# Design review of a minibinder against a bacterial nuclear transport factor 2 family protein

The site on this bacterial nuclear transport factor 2 family protein posed a problem of mixed chemistry. Aromatic and aliphatic side chains on its helices lay among acidic, basic and amide groups, so a binder had to cover nonpolar surface while accommodating the polar groups around it. All structures and binding effects were predicted from modelled interfaces, and none was measured.

Target sequence: MSIQKMKEMFREMVISKNAALIPYYYHQEFLLYTNEQVTNYDEFLRSHQKYYATDIQYNVAYDEEAWVEQGNKLAGRVFITTSTKDTPPQKIEVILIAHYREDKLYRLWELTYPDWSKLPAFKE

Starting binder, 68 residues: SRPMTPAEREQERAIRENARLADIARRKIRRLEEEGDEEAVEEVARGVRTGLKTKEGRKELAELLRRL

A model of the two together, with the target as the first chain:
């Protein structure tokens, strides 16, 4: 159930670049831990509004064998491929642990390889 | 801590409205799932996916949520 919720979120929000769905999928007390940074709900929302307004395109693939799920907690291995008109496709491996509360993402811990924040498409 | 512009205040209202509608929709979906009404669940989910981008979409979603 949580795995299917996460796949739906990737499909409907990330691939479609629809930041308006953040309050539907994410708890308002959400915290993201990724690559030595902690990001709260408001920062997460603003960041995604920013990047979803650029020409970055997203695709997602799943390591179906890596999913682990118990109650409102899951762990997985996913691959996000990003591309722009000016950069070749870049595949990002994401190892994640997610906790759900009230059917929304409450906590998400991610390690990415490479570090997504250092990729040219996301440089500020 | 400067005052927000009118455009910034309107955007903040839209963000708040989206959060409100998302919470209502999630509770409605949970209830409809318990009733086994899969068609209604899909109708609400579709309304959420398409309806939070514009003022008109939010209005239509709000009407749908009141009806179901």
């Amino acid at each position: 159930m949580s795995i299917q919720k996460m796949k739906e979120m990737f499909r409907e929000m990330v691939i479609s670049k629809n930041a308006a769905l953040i309050p539907y999928y994410y708890h308002q007390e959400f915290l993201l831990y990724t690559n030595e940074q902690v990001t709260n709900y408001d920062e997460f929302l603003r960041s995604h509004q920013k990047y979803y307004a650029t020409d970055i395109q997203y695709n997602v693939a799943y390591d179906e064998e890596a999913w682990v799920e118990q109650g409102n907690k899951l762990a997985g291995r996913v691959f996000i491929t990003t591309s722009t008109k000016d950069t070749p496709p870049q595949k990002i491996e994401v190892i994640l642990i997610a906790h759900y509360r009230e059917d929304k993402l409450y906590r998400l811990w991610e390690l990415t390889y490479p570090d997504w924040s250092k990729l040219p498409a996301f440089k500020e | 801590s400067r005052p927000m512009t009118p455009a910034e205040r309107e955007q903040e209202r839209a963000i708040r409205e989206n959060a409100r509608l998302a919470d209502i929709a999630r509770r409605k979906i949970r209830r409809l799932e318990e009733e086994g009404d899969e068609e209604a669940v899909e109708e609400v989910a579709r309304g959420v996916r398409t309806g939070l981008k514009t003022k008109e979409g939010r209005k239509e979603l709000a009407e749908l949520l009141r009806r179901l």

At the start, binder A22, R26 and I29 on helix 1 and V48 on helix 2 gathered around target Y24. Binder D23, R30 and R49 formed salt bridges with target K104, D103 and E12, respectively. Every change below was made in the binder.

Step 1. I29V shortened a side chain resting on target Y24, and R49M replaced the arginine paired with target E12. The design ranked better and became the running best. V29 only grazed Y24, while M49 lay against target E8, E12 and L21 and kept the backbone hydrogen bond to target N18. Broader packing may have outweighed the lost salt bridge, although this step did not separate the changes.

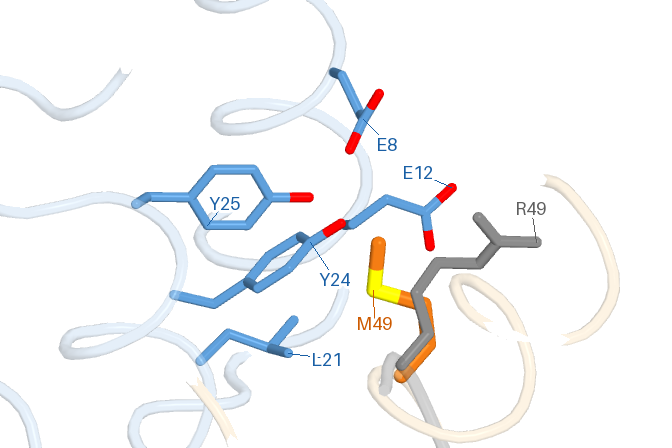
R49M is shown near target E8, E12 and L21, with the old side chain gray, the new one orange and target residues blue. Throughout, dashed lines are the polar contacts of just the one model drawn; the discussion ignores those that don't recur across predictions.

Step 2. N18F, R26W and K53Q came together. Binder N18 had brushed target A20 and P23, and loop residue K53 had rested on target N18. R26 had lain against target Y24 and K104, hydrogen bonding to the Y24 backbone. The variant ranked far worse and was dropped. It could not be placed reliably, perhaps because of the added aromatic bulk or the loss of that hydrogen bond.

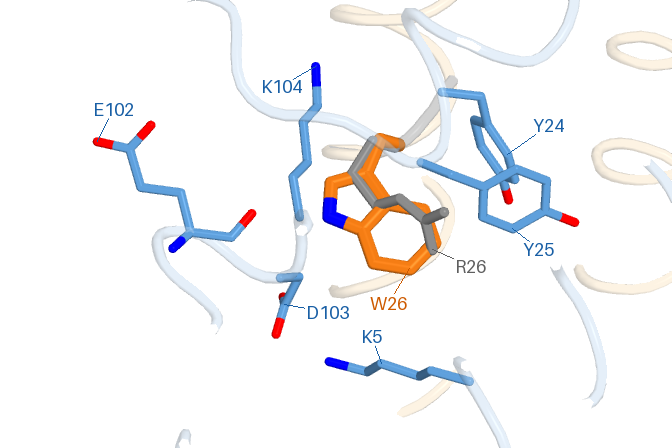
R26W is overlaid on the earlier pose near target Y24, D103 and K104.

Step 3. Q11W enlarged a helix 1 residue at the fringe of target R46 and Q49, while R26I and K53S replaced the partners of target Y24 and N18. The modelled interface deteriorated sharply, leaving no dependable pose. Isoleucine's side chain cannot donate a hydrogen bond, a possible cause, but the other changes may have contributed.

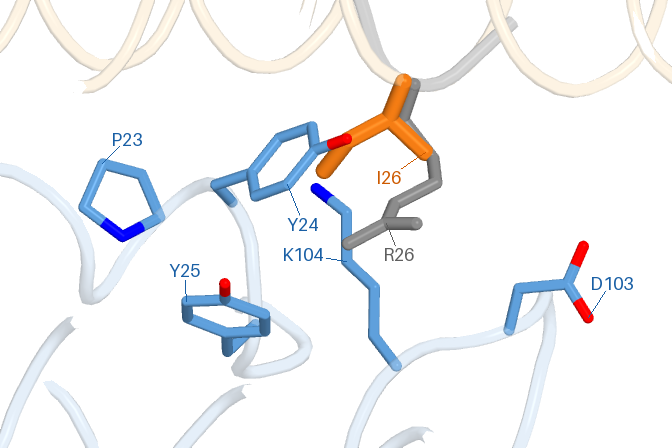
R26I is overlaid on the earlier pose beside target Y24 and K104.

Step 4. On helix 1, E12Y replaced the glutamate paired with target R46, and A25I enlarged an alanine just reaching target Y24. Together they were expected to reduce affinity greatly. No reliable complex emerged, and either a lost charge pair or crowding at the tyrosine could have been responsible.

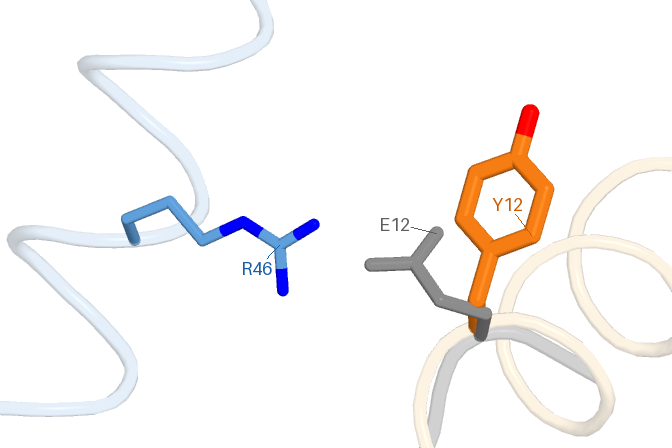
E12Y appears on the earlier pose with target R46.

Step 5. I15D alone put a carboxylate where helix 1 had packed against target L45. It ranked far worse and was set aside. With no trustworthy pose to inspect, one inference was that this version of the binder depended on the nonpolar contact.

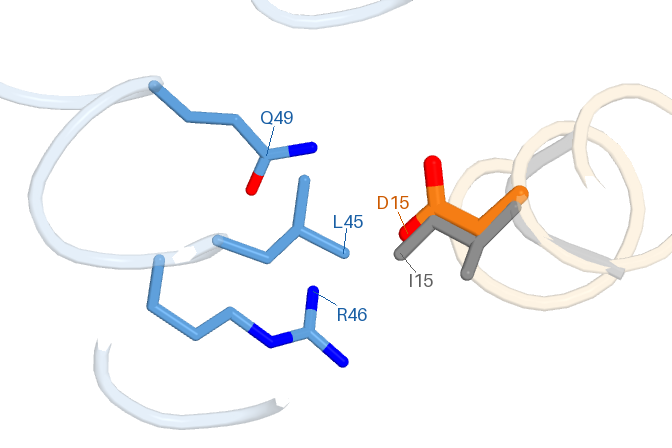
I15D is superimposed on the earlier pose near target L45, R46 and Q49.

Step 6. N18V replaced the binder amide that lightly touched target A20 and P23. The modelled interface deteriorated severely, and the binder's placement became uncertain. Such slight contacts did not explain the loss, though valine's branched side chain may have suited the helix poorly.

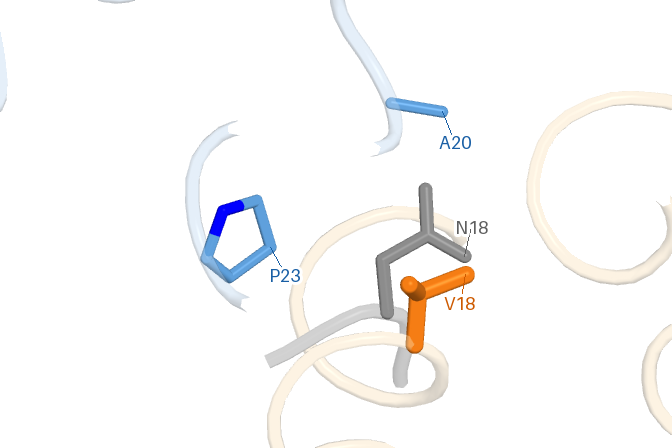
N18V appears on the earlier pose beside target A20 and P23.

Step 7. N18Y and V48W introduced aromatic rings where the binder had skimmed target A20 and P23 and packed against target Y24. The pair ranked far worse, with no credible pose. Either ring might have been too large for the space available.

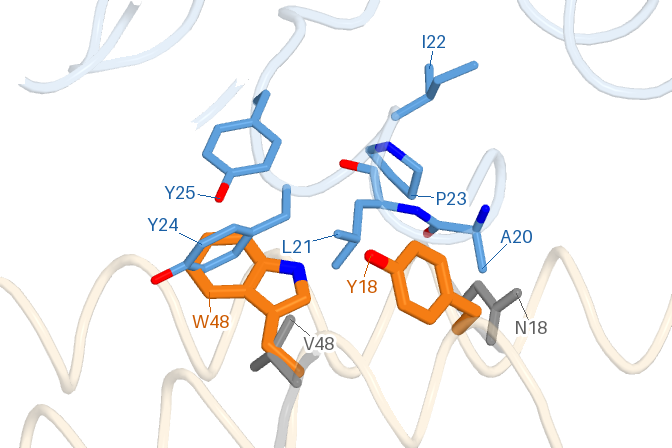
V48W and N18Y are overlaid on the earlier pose near target A20, P23 and Y24.

Step 8. A22Y enlarged the alanine seated against target P23 and Y24, and R30Q removed the charge paired with target D103. A large reduction in affinity was expected. The new contacts could not be resolved, but tyrosine plausibly overfilled a close fit, and glutamine cannot form a salt bridge.

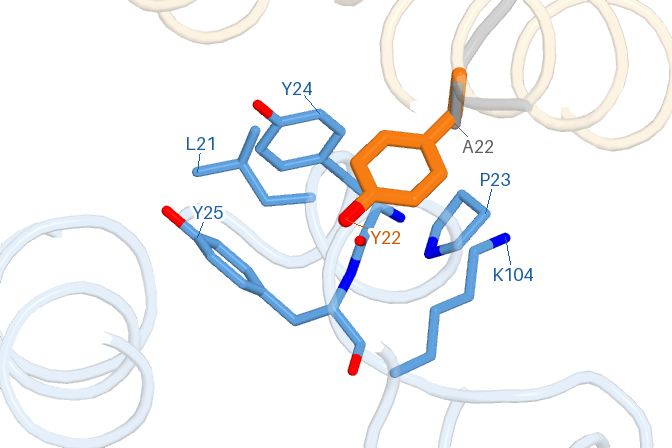
A22Y is superimposed on the earlier pose beside target P23 and Y24.

Step 9. M49R restored arginine where methionine had touched target E8, E12 and L21. P3E in a loop and R66E on helix 3 altered residues without persistent target contacts. The design ranked worse. R49 regained its salbridge to target E12 but lost E8 and L21, while binder A25 settled against target Y24. The new glutamates made no lasting contact, suggesting that the lost methionine packing mattered.

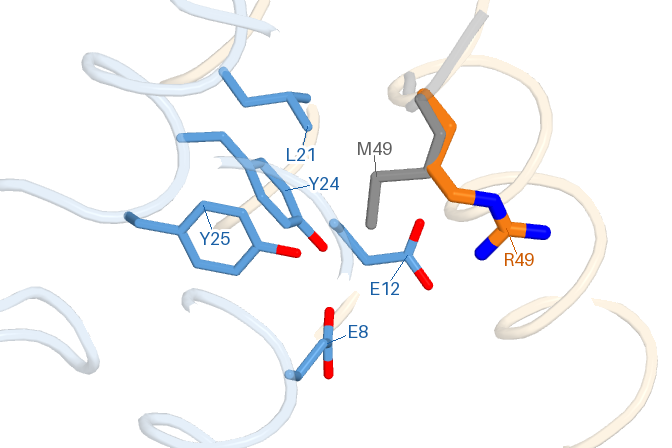
M49R is shown with target E8, E12 and L21.

Step 10. I15V trimmed the side chain on target L45, R46E reversed a helix 2 charge with no steady target partner, and M49R again replaced the methionine against target L21. The modelled interface deteriorated. V15 only skimmed target L45 and Q49, while R49 paired with target E12 and A25 packed against target Y24. This second loss with arginine pointed toward methionine at position 49, though neither step isolated it.

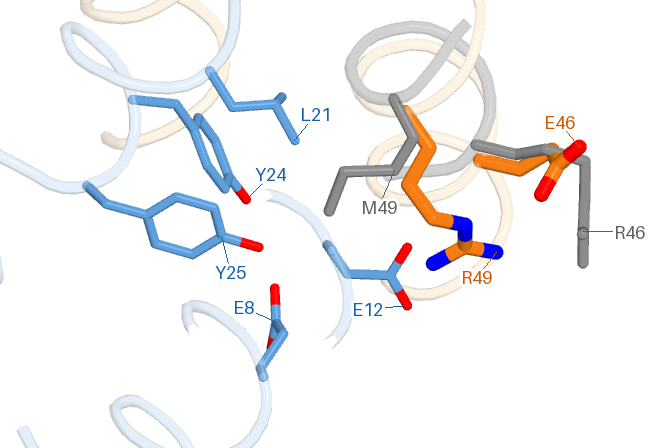
M49R and R46E are shown with target E8, E12 and L21.

Step 11. Q11E added a charge at the edge of target R46 and Q49, V29I restored bulk where valine had grazed target Y24, and R46K exchanged a binder residue lacking stable target contact. The combination ranked far worse and gave no reliable pose. The earlier contacts offered no clear explanation.

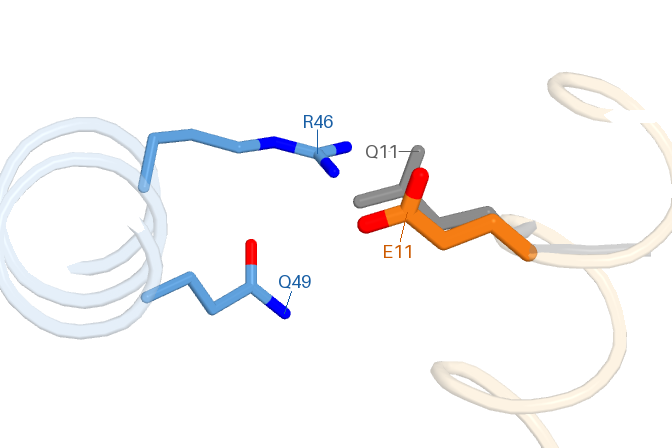
Q11E appears on the earlier pose near target R46 and Q49.

Step 12. R26E alone reversed the charge of the residue lying against target Y24 and K104. It was expected to reduce affinity substantially, and no convincing complex was found. Glutamate probably failed because it could not donate a hydrogen bond to the Y24 backbone and brought negative charge near target D103.

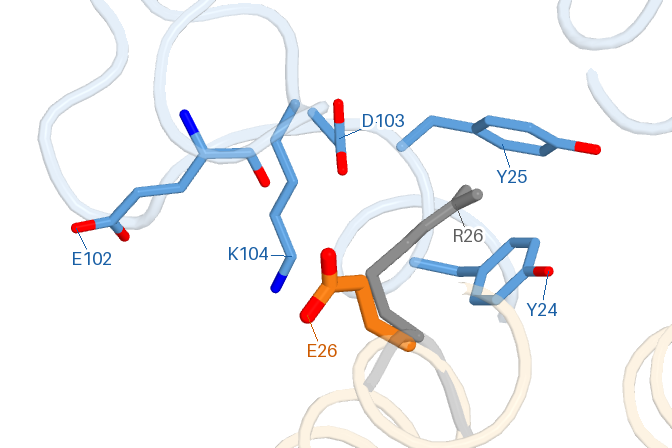
R26E is overlaid on the earlier pose among target Y24, D103 and K104.

Step 13. D23L removed a helix 1 carboxylate in light contact with target K104, and R26H shortened the residue bonded to the target Y24 backbone. The result ranked far worse, its placement unresolved. Histidine may have lacked the necessary reach, although D23L could have shared the blame.

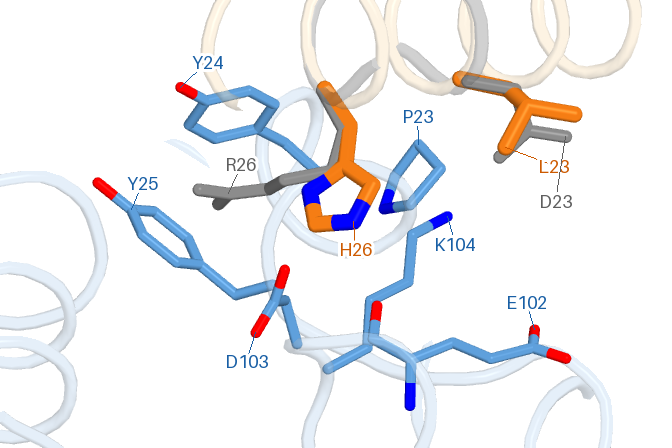
R26H and D23L appear on the earlier pose near target Y24 and K104.

Step 14. I15V, A25G and L52G cut back side chains that had met target L45, brushed target Y24 and covered target A20, respectively. The modelled interface deteriorated greatly, and no pose could be trusted. Lost nonpolar surface and the flexibility of glycine were both plausible causes.

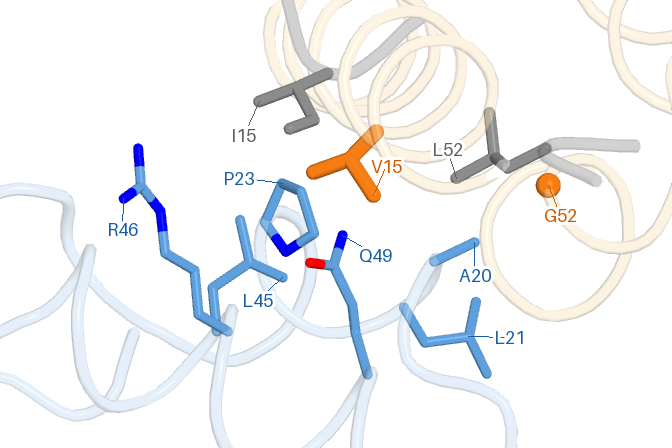
I15V and L52G are shown with target A20, L45 and Q49.

Step 15. R26K kept the positive charge on the residue that contacted target K104 and hydrogen bonded to the target Y24 backbone. It ranked far worse, so the step 1 design remained the running best. No dependable pose resulted. Charge alone was apparently insufficient, and a need for arginine's long side chain and flat guanidinium group would fit every replacement tried here.

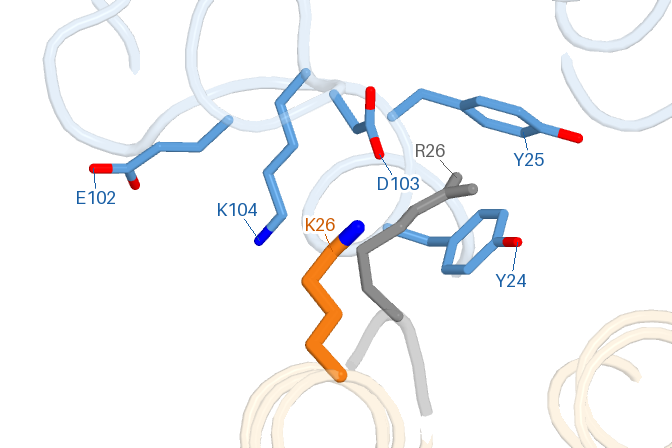
R26K is shown beside target Y24, D103 and K104.

Step 16. On helix 2, E39A and A45K altered residues without steady target contacts, and V48L lengthened a side chain on target Y24. The changes were expected to enhance affinity and entered the running best. K45 formed a salt bridge with target E8, L48 reached target L21 as well as Y24, and A39 made no lasting contact. Binder A25 also packed against Y24, and R26 gained a further hydrogen bond to it. The new charge pair and closer fit probably helped, but no single change could be credited.

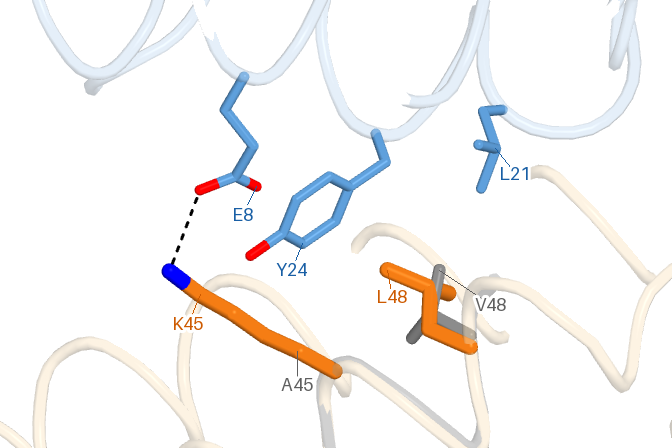
V48L and A45K are shown with target E8, L21 and Y24.

Step 17. I15D was applied to the new running best, again replacing the isoleucine against target L45. The modelled interface improved, and the change was kept. D15 stayed against L45 and added a hydrogen bond to target Q49. The same change had ranked far worse in step 5, so the helix 2 changes may have steadied the binder enough for aspartate to use this polar partner.

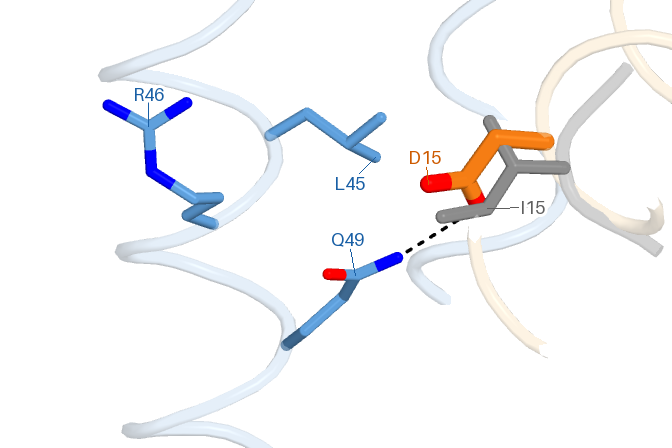
I15D is shown beside target L45, R46 and Q49.

The step 17 design was the best overall, carrying I15D, I29V, E39A, A45K, V48L and R49M. It ranked far better than the start, and its interface was predicted with confidence.

Final binder: SRPMTPAEREQERADRENARLADIARRKVRRLEEEGDEAAVEEVKRGLMTGLKTKEGRKELAELLRRL

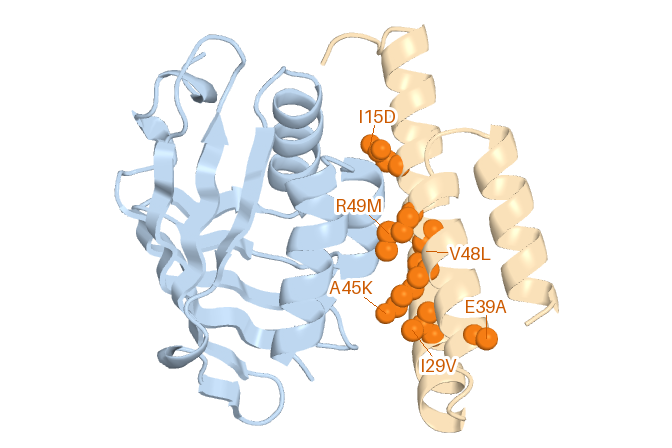
The final complex shows the target in pale blue and the binder in pale orange, with side chains that differ from the start as orange spheres.

The predictions favored a binder that enclosed target Y24 with small alanines at positions 22 and 25, leucine at 48 and, most clearly, arginine at 26 to hydrogen bond to the target backbone. Nearby, they favored methionine at 49 against target E12 and L21, with L52 covering target A20. Binder D23, R30 and K45 supplied complementary charges for target K104, D103 and E8. Aspartate at 15 was preferred only once the helix 2 changes were present. The predictions argued against replacing binder R26 or N18 and, less directly because those changes came in groups, against bulky residues at 22, 25 or 48 and glycines at contact positions.